# Mutating a minibinder against Elongin-B

The target was Elongin-B: TDVFLMIRRHKTTIFTDAKESSTVFELKRIVEGILKRPPDEQRLYKDDQLLDDSKTLGECGFTSQTARPQAPATVGLAFRADDVFETLRIESFSSPPELPDVMKPQDSGSGTNEQAVQ

The starting minibinder was: RRKEYYAKLIEEALKKGDKEELEKILEAMRKEGLDIEFSFGDEKFIFPGGSSEEALKAFLSVLVEIIEANQ

In silico complex, binder last:
Amino acid sequence: TDVFLMIRRHKTTIFTDAKESSTVFELKRIVEGILKRPPDEQRLYKDDQLLDDSKTLGECGFTSQTARPQAPATVGLAFRADDVFETLRIESFSSPPELPDVMKPQDSGSGTNEQAVQ
Amino acid sequence: RRKEYYAKLIEEALKKGDKEELEKILEAMRKEGLDIEFSFGDEKFIFPGGSSEEALKAFLSVLVEIIEANQ
Repeated sequence: TDVFLMIRRHKTTIFTDAKESSTVFELKRIVEGILKRPPDEQRLYKDDQLLDDSKTLGECGFTSQTARPQAPATVGLAFRADDVFETLRIESFSSPPELPDVMKPQDSGSGTNEQAVQ
Repeated sequence: RRKEYYAKLIEEALKKGDKEELEKILEAMRKEGLDIEFSFGDEKFIFPGGSSEEALKAFLSVLVEIIEANQ
């Protein structure tokens, strides 16, 4: 049975399908082919839960009912740098209507970085 | 070059909100086995070449949400 996924990190999203019976490790191999980072530098998450390489996607809760083509499920992705994994962070795709909250695209770091500060 | 051309077409369709045109562009790229990689706003999107038609539907549905939220 196929499940339909968005693998998301920061502002990057990879859309893919996979078998419900495939493993988390196999999904890391797909990420490796695209983003060029080996599985041992990747962590994959469902919500805030770190996924075990040996589990199938179905065992992690990705099913054809929850990971549908019209509403794919999100797999969070974090990379290791300098022997430390970054904190999982997935930016919203759609601009929320801004930000009546503290979360904002003024982007305490990012927007400023693109202008003057790298 | 063809990837850059298609990426530009995708961006234009997203700006217009033309869902039918977007689907046509994505299906053409899928049939050609091309990876789709483009940026919209500050987001980057990747759809690996050779993916299934159902994976394309997943991709399209998310792009439509981006169009609708970008009001």

All structures and binding outcomes here are computational predictions, and none came from an assay.

## Trial 1: F45Y + E54V

Phe45, on the binder's second strand, rested against target Thr13, Phe15 and Phe93, while Glu54, on its third helix, touched target Phe4 and Pro69. Relative to the start, the pair was likely neutral for binding. Tyr45 kept only target Phe93, and Val54 only Phe4, suggesting that the lost contacts were dispensable. The start remained the best design so far.

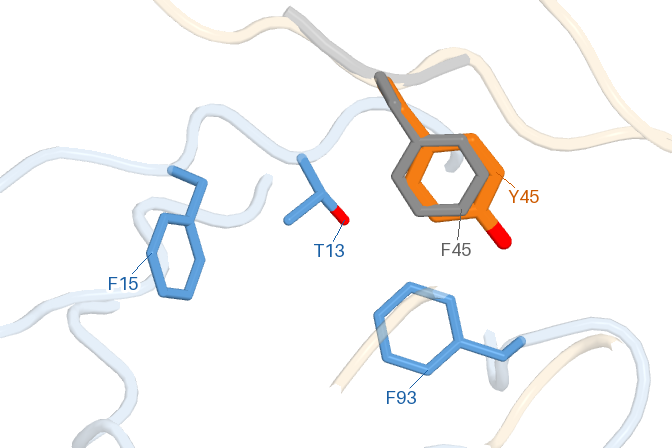
F45Y near target Thr13, Phe15 and Phe93, with the old side chain gray, the new one orange and target residues blue. Dashes in these pictures mark polar contacts in a single prediction; some don't hold up in repeat predictions, and the text doesn't count them.

## Trial 2: D42L + S52N + V62F

In the binder's loops, Asp42 formed a salt bridge with target Lys11 and Ser52 hydrogen-bonded to target Asp17. Helical Val62 touched target Phe15, Pro72 and Phe93. The prediction for this set was unfavorable. Asn52 added a hydrogen bond to target Asp2, but the salt bridge disappeared and Phe62 lost target Pro72. The ring may have been too bulky, though it was never tested alone.

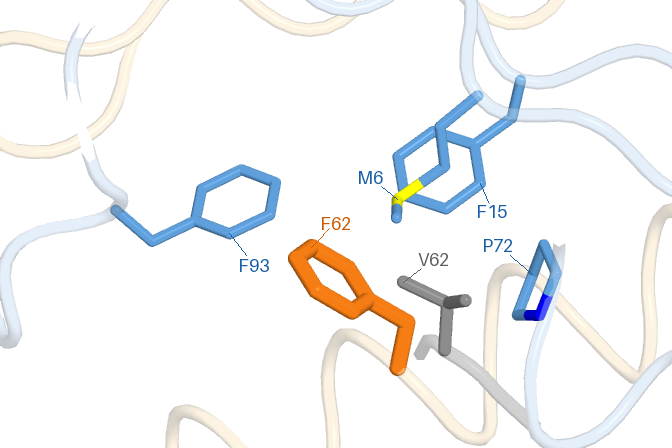
V62F beside target Met6, Phe15, Pro72 and Phe93.

## Trial 3: A58L + F59V

On the third helix, Ala58 sat against target Pro69 and Pro72, and Phe59 against target Phe15. The computed effect on binding was unfavorable. Leu58 gained target Phe15, but Val59 had no lasting contact, so valine may have been too short there.

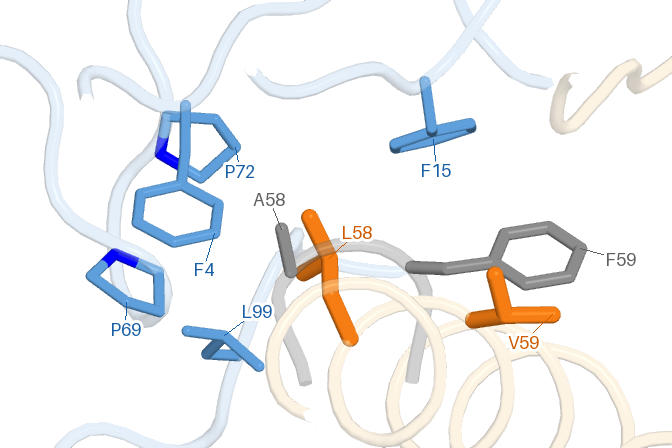
A58L + F59V near target Phe15, Pro69 and Pro72.

## Trial 4: K16N + E43R + I46P + A69S

Ile46 made backbone hydrogen bonds with target Thr13 and Phe15 and nestled against target Ile14 and Ile34. On the same strand, Glu43 touched target Phe93, while helical Lys16 and Ala69 had no stable contacts. The variant was expected to bind far less tightly than the best design so far, and it could not be placed reliably. Proline lacks a backbone NH and probably disrupted the strand pairing.

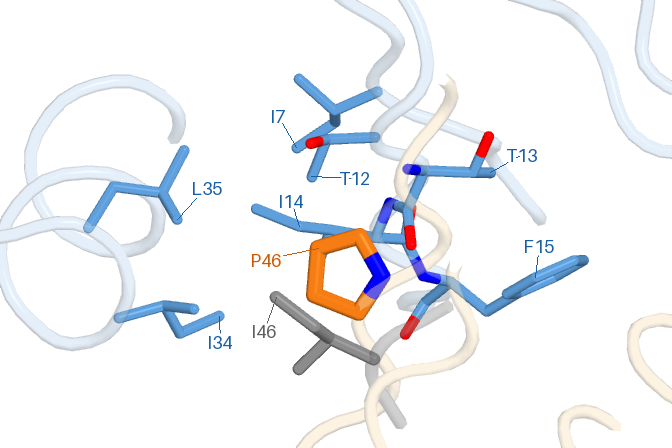
I46P overlaid on the earlier pose, near target Thr13, Ile14, Phe15 and Ile34.

## Trial 5: I46T + E54N

Ile46 had covered target Ile14 and Ile34, and Glu54 target Phe4 and Pro69. In the model, this variant looked like a much worse binder. No reliable arrangement emerged to explain it, but polar threonine may have suited the two target isoleucines poorly.

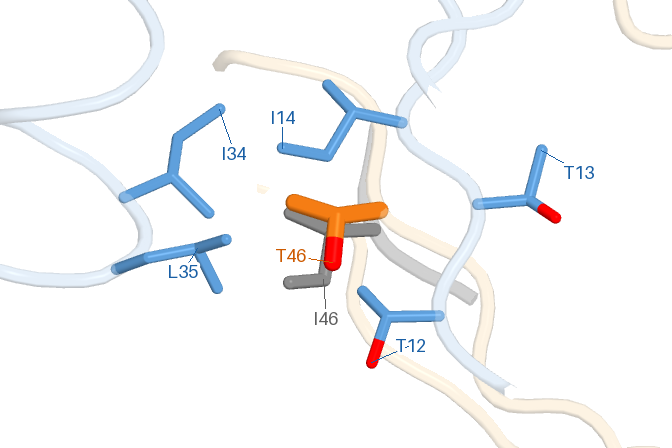
I46T beside target Ile14, Ile34 and Leu35.

## Trial 6: E43R + I46V

These strand residues had touched target Phe93 (Glu43) and target Ile14 and Ile34 (Ile46). The pair was predicted to preserve affinity. Val46 retained the backbone bonds and hydrophobic contacts, and Arg43 hydrogen-bonded to the target backbone at Ser92 and Ser94. Valine resembles threonine in shape, which hints that position 46 needed to be nonpolar. Neither mutation was kept.

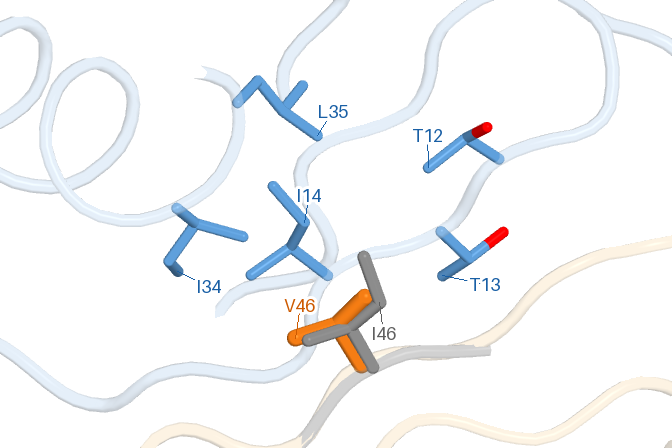
I46V near target Thr13, Ile14 and Ile34.

## Trial 7: D42Y + A55W + F59W + S61N

Asp42 had paired with target Lys11. Along the helix, Ala55 touched target Phe4 and Asp17, Phe59 touched target Phe15, and Ser61 grazed target Gln70. The combination was likely very detrimental to binding. Its placement was uncertain, perhaps because two tryptophans overcrowded the helix face.

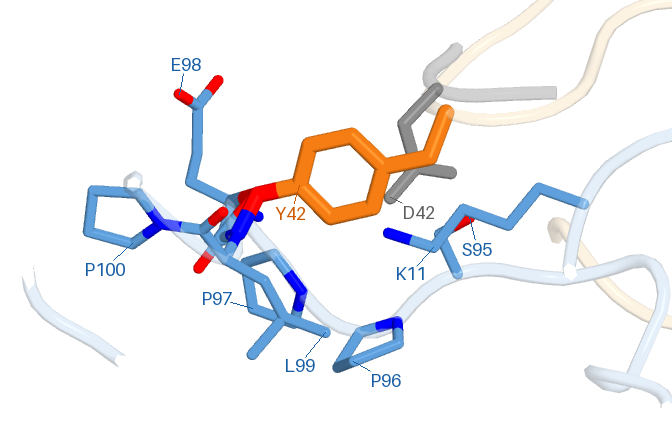
D42Y near target Lys11, Pro96 and Leu99.

## Trial 8: I46W + E54W + A55N + S61L

Ile46 had lain against target Ile14 and Ile34, Glu54 and Ala55 shared target Phe4, and Ser61 brushed target Gln70. The predicted verdict was strongly unfavorable. The model gave no dependable complex. Excess bulk was again plausible, but no single mutation could be blamed.

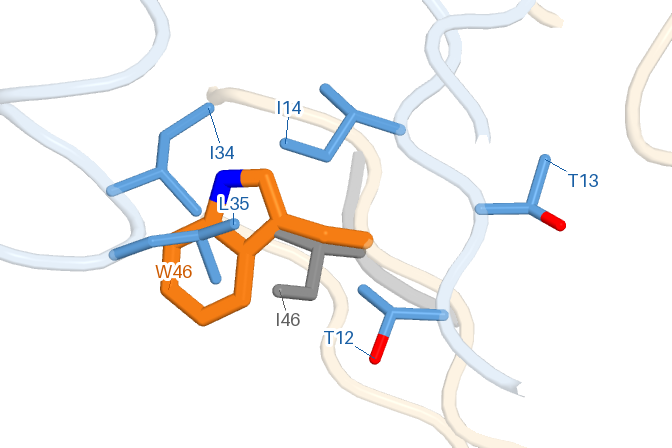
I46W beside target Ile14, Ile34 and Leu35.

## Trial 9: E43I + A58I

Glu43 had met target Phe93, and Ala58 target Pro69 and Pro72. The computed effect was neutral for binding. Ile43 added target Lys11 and Glu91, while Ile58 traded target Pro72 for Phe4. Both sites apparently tolerated a branched hydrophobic residue, but the pair was not kept.

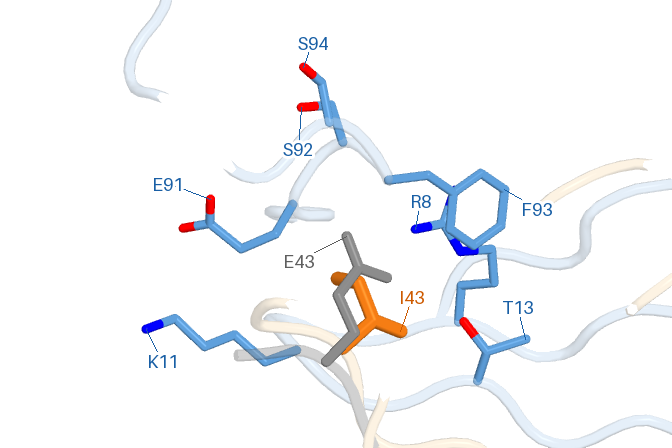
E43I near target Lys11, Glu91 and Phe93.

## Trial 10: E43A + E54S + E65D

Glu43 had contacted target Phe93 and Glu54 target Phe4 and Pro69, whereas helical Glu65 had no regular partner. The variant was expected to bind about as well as the best design so far. Ala43 only skimmed target Lys11 and Ser54 lost its contacts, so neither interface glutamate seemed essential. The start was retained.

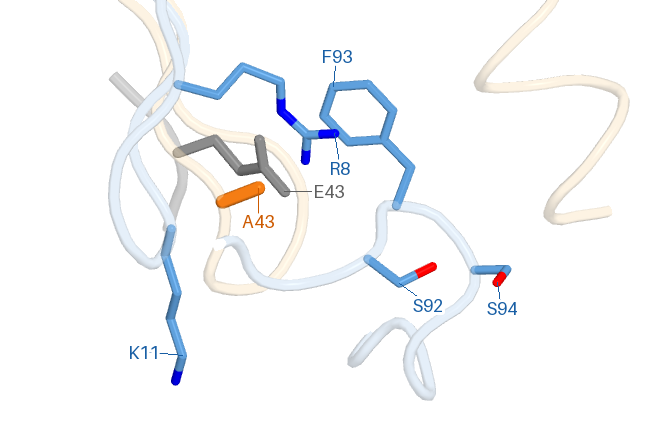
E43A near target Arg8, Lys11 and Phe93.

## Trial 11: K44R + A58V

Strand residue Lys44 bonded through its backbone to target Lys11 and Thr13, and Ala58 touched target Pro69 and Pro72. As modelled, the variant looked like neither a better nor a worse binder. Arg44 kept those bonds and reached target Thr12, and Val58 added target Phe4. The extra packing apparently bought little, and both mutations were dropped.

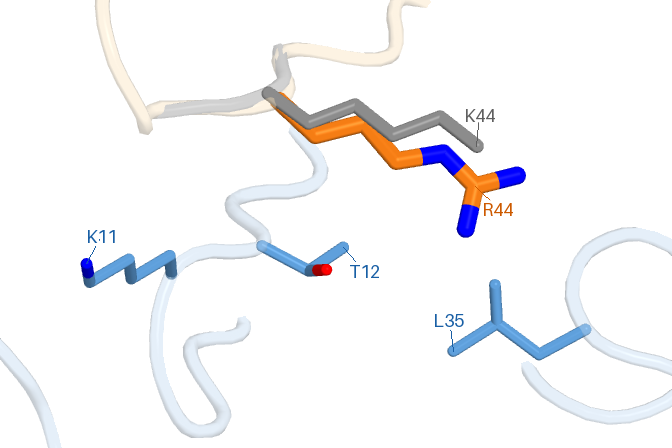
K44R beside target Lys11, Thr12 and Leu35.

## Trial 12: D42G + F45G

Asp42 had supplied the salt bridge to target Lys11, and Phe45 had covered target Thr13, Phe15 and Phe93. The pair was predicted to reduce affinity. Both glycines made only glancing contact and the binder shifted. Glycine at 45 probably left a gap and loosened the strand.

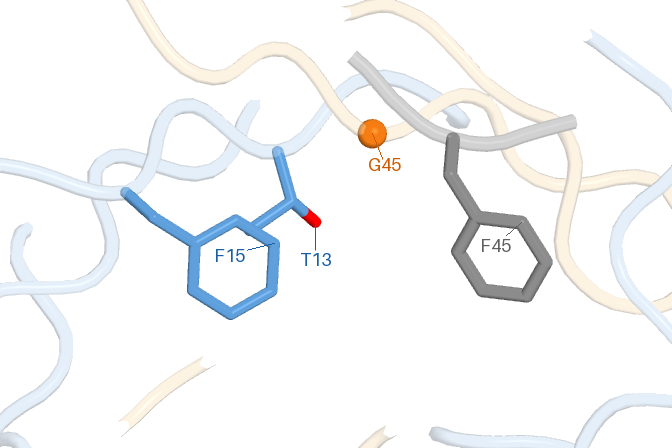
F45G near target Thr13 and Phe15, with the old binder overlaid on the new pose.

## Trial 13: A58S + F59L

Ala58 had rested on target Pro69 and Pro72, and Phe59 on target Phe15. Relative to the best design so far, the pair was likely beneficial for binding. Ser58 touched target Phe15 and Pro72 and hydrogen-bonded to the backbone of target Pro69 through both its backbone and its hydroxyl. Leu59, unlike the earlier valine, still reached target Phe15. Adding polar bonds while preserving that packing may explain the gain. Both mutations were carried forward.

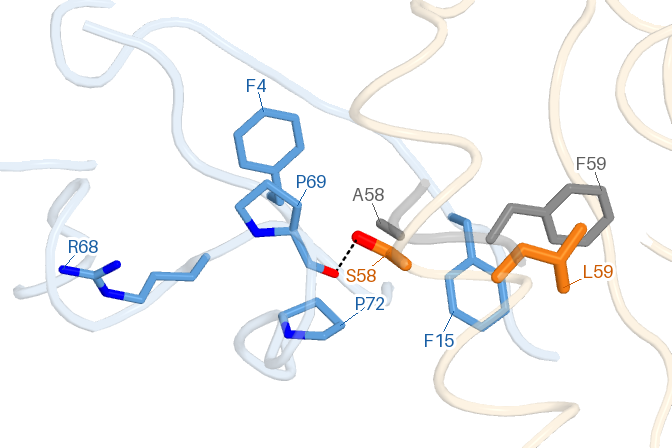
A58S + F59L near target Phe15, Pro69 and Pro72.

## Trial 14: S58E + S61T

Ser58 held the backbone of target Pro69, and Ser61 now leaned on target Gln70. The prediction was unfavorable. Glu58 bonded to the backbone of target Leu5 instead, and Thr61 made only faint contacts. Although glutamate touched more of the target, that perhaps did not repay the loss of serine's bonds.

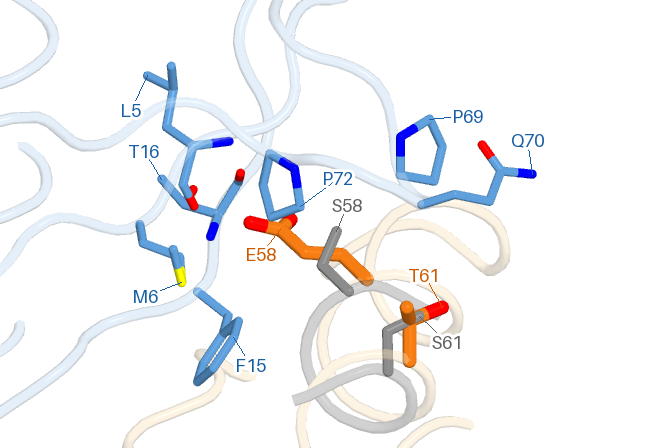
S58E + S61T near target Leu5, Pro69 and Gln70.

## Trial 15: E43Q + A55L + K57E

In the best design so far, Glu43 formed a salt bridge with target Arg8, hydrogen-bonded to target Thr13 and touched target Lys11 and Phe93. Ala55 met target Phe4 and Asp17, and helical Lys57 met target Pro69. The computed effect was favorable for binding, and all three were kept.

Gln43 bonded to the target backbone at Glu91 and Ser92, Leu55 spread over target Phe4, Phe15 and Thr16, and Glu57 hardly engaged. Among other shifts, binder Val62 gained target Met6 and binder Pro48 lost target Ile14 and Ile34. Fuller coverage of the aromatic patch and the new hydrogen bonds could each have helped.

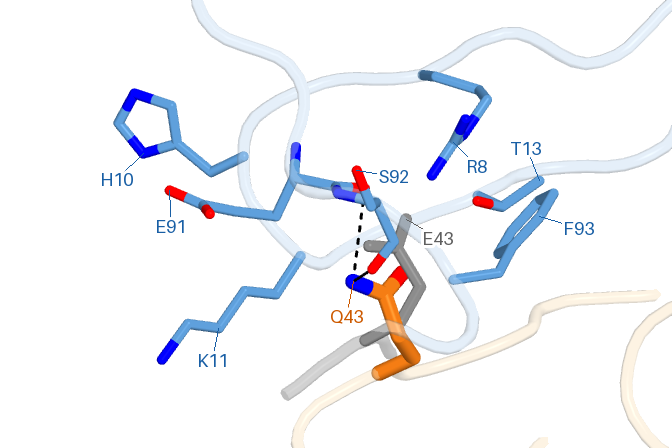
E43Q near target Arg8, Glu91, Ser92 and Phe93.

## Trial 16: R30H + D42G + K44V + E54A

Arg30, on the second helix, had no persistent target contact. Asp42 paired with target Lys11, Lys44 bonded to the target strand, and Glu54 touched target Phe4 and Pro69. The variant was expected to bind more tightly than the best design so far, and it took that place.

The salt bridge vanished, while Val44 and Ala54 merely kept existing contacts, so the contacts did not explain the gain. Valine's preference for strands and alanine's for helices may have steadied the binder.

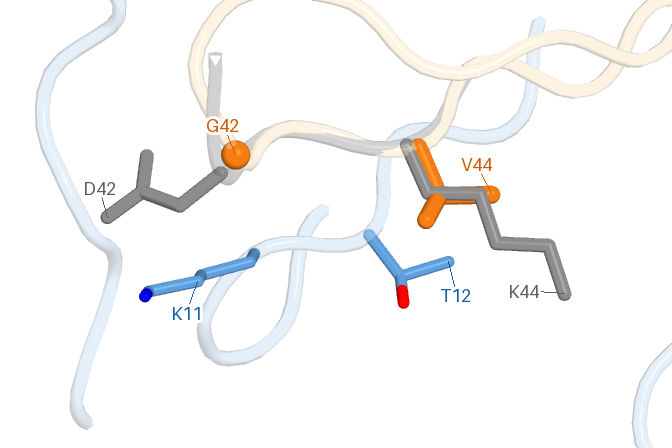
K44V + D42G beside target Lys11 and Thr12.

## Trial 17: Q43R + V44R + L55T + S58A

Gln43 had bonded to target Glu91 and Ser92, Val44 to target Lys11 and Thr13, and Ser58 to target Pro69. Leu55 covered target Phe4, Phe15 and Thr16. The set was predicted to reduce affinity sharply. Arg44 preserved the strand pairing and Arg43 bonded to target Ser92 and Ser95. Thr55 gained a bond to target Asp17 but lost target Phe4, and Ala58 lost serine's hydrogen bonds. These losses along the helix plausibly contributed.

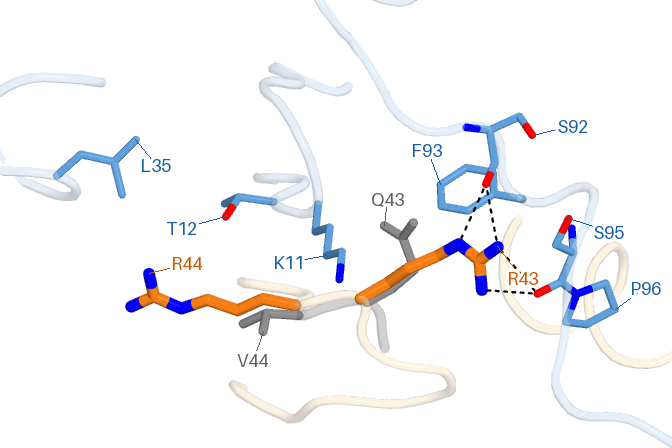
Q43R + V44R near target Thr12, Ser92 and Ser95, with the old binder overlaid on the new pose.

## Trial 18: A7K + A54E + L55P + S58A

Ala7, on the first helix, had no lasting target contact. Ala54 touched target Phe4 and Pro69, Leu55 covered the aromatic patch, and Ser58 bonded to target Pro69. The combination was likely highly detrimental to binding. Pro55 retained only target Phe4, and Ala58 again lacked the hydrogen bonds. Either loss could have mattered, and proline may also have strained the helix.

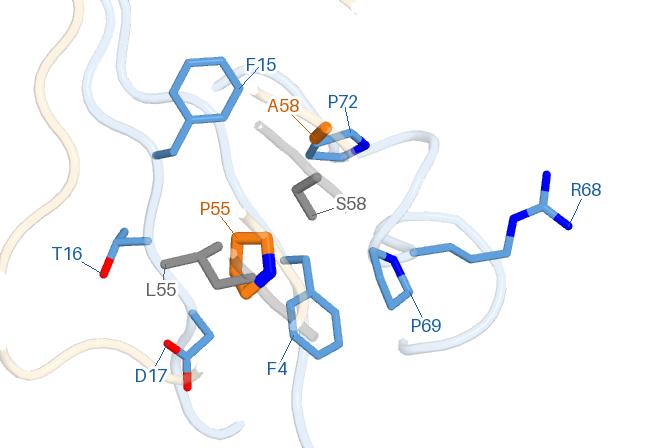
S58A + L55P near target Phe4, Phe15 and Pro69.

## Trial 19: G42D + Q43R + E57Y

Gly42 had grazed target Lys11 and Glu57 target Pro69, while Gln43 bonded to target Glu91 and Ser92. The prediction was strongly unfavorable. Asp42 restored the salt bridge, Arg43 bonded to the target backbone at Ser92, Phe93 and Ser95, and Tyr57 stayed peripheral. These contacts offered no clear reason for so large a drop, especially as Arg43 had been tolerated in trial 6.

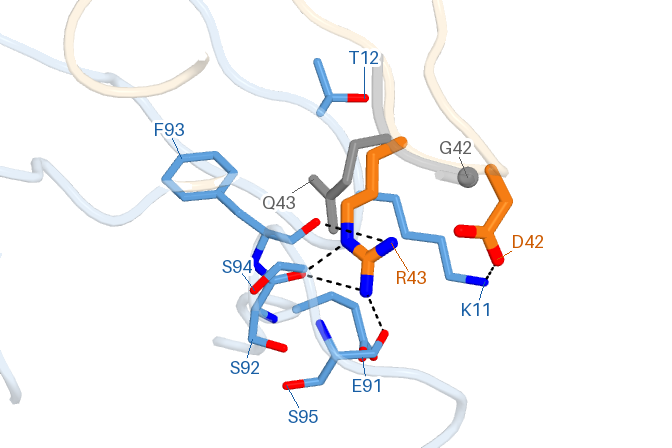
Q43R + G42D near target Lys11, Ser92, Phe93 and Ser95.

## The final design and what Elongin-B wants

The overall best came from trial 16 and was predicted to bind far better than the start. It carried R30H + D42G + E43Q + K44V + E54A + A55L + K57E + A58S + F59L.

Its sequence was: RRKEYYAKLIEEALKKGDKEELEKILEAMHKEGLDIEFSFGGQVFIFPGGSSEALLESLLSVLVEIIEANQ

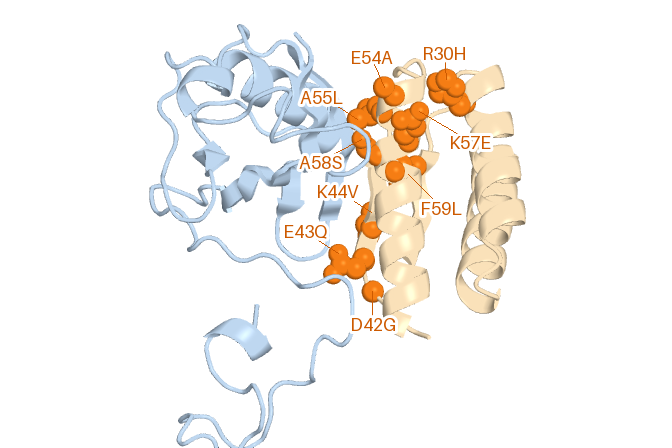
The final complex, with the target pale blue, the binder pale orange and side chains that differ from the start as orange spheres.

The predictions favored a binder strand paired through positions 44 and 46 with the backbone of target Lys11, Thr13 and Phe15. Isoleucine or valine at 46 suited target Ile14 and Ile34, and an aromatic at 45 suited target Phe93. The best combination also had glycine at 42, valine at 44 and glutamine at 43, which reached the target backbone.

On the helix, they favored moderately sized hydrophobic residues (Leu55, Leu59, Val62 and Ile66) across target Phe4, Phe15 and Phe93, with a small hydrogen-bond donor, Ser58, beside target Pro69. Every gain came from several mutations together, so individual preferences remain inferences.

The predictions argued against combinations with proline at 46 or 55, threonine at 46, glycine at 45, or tryptophans in the interface. The salt bridge to target Lys11 appeared dispensable, and extra contacts alone were a poor guide to predicted affinity.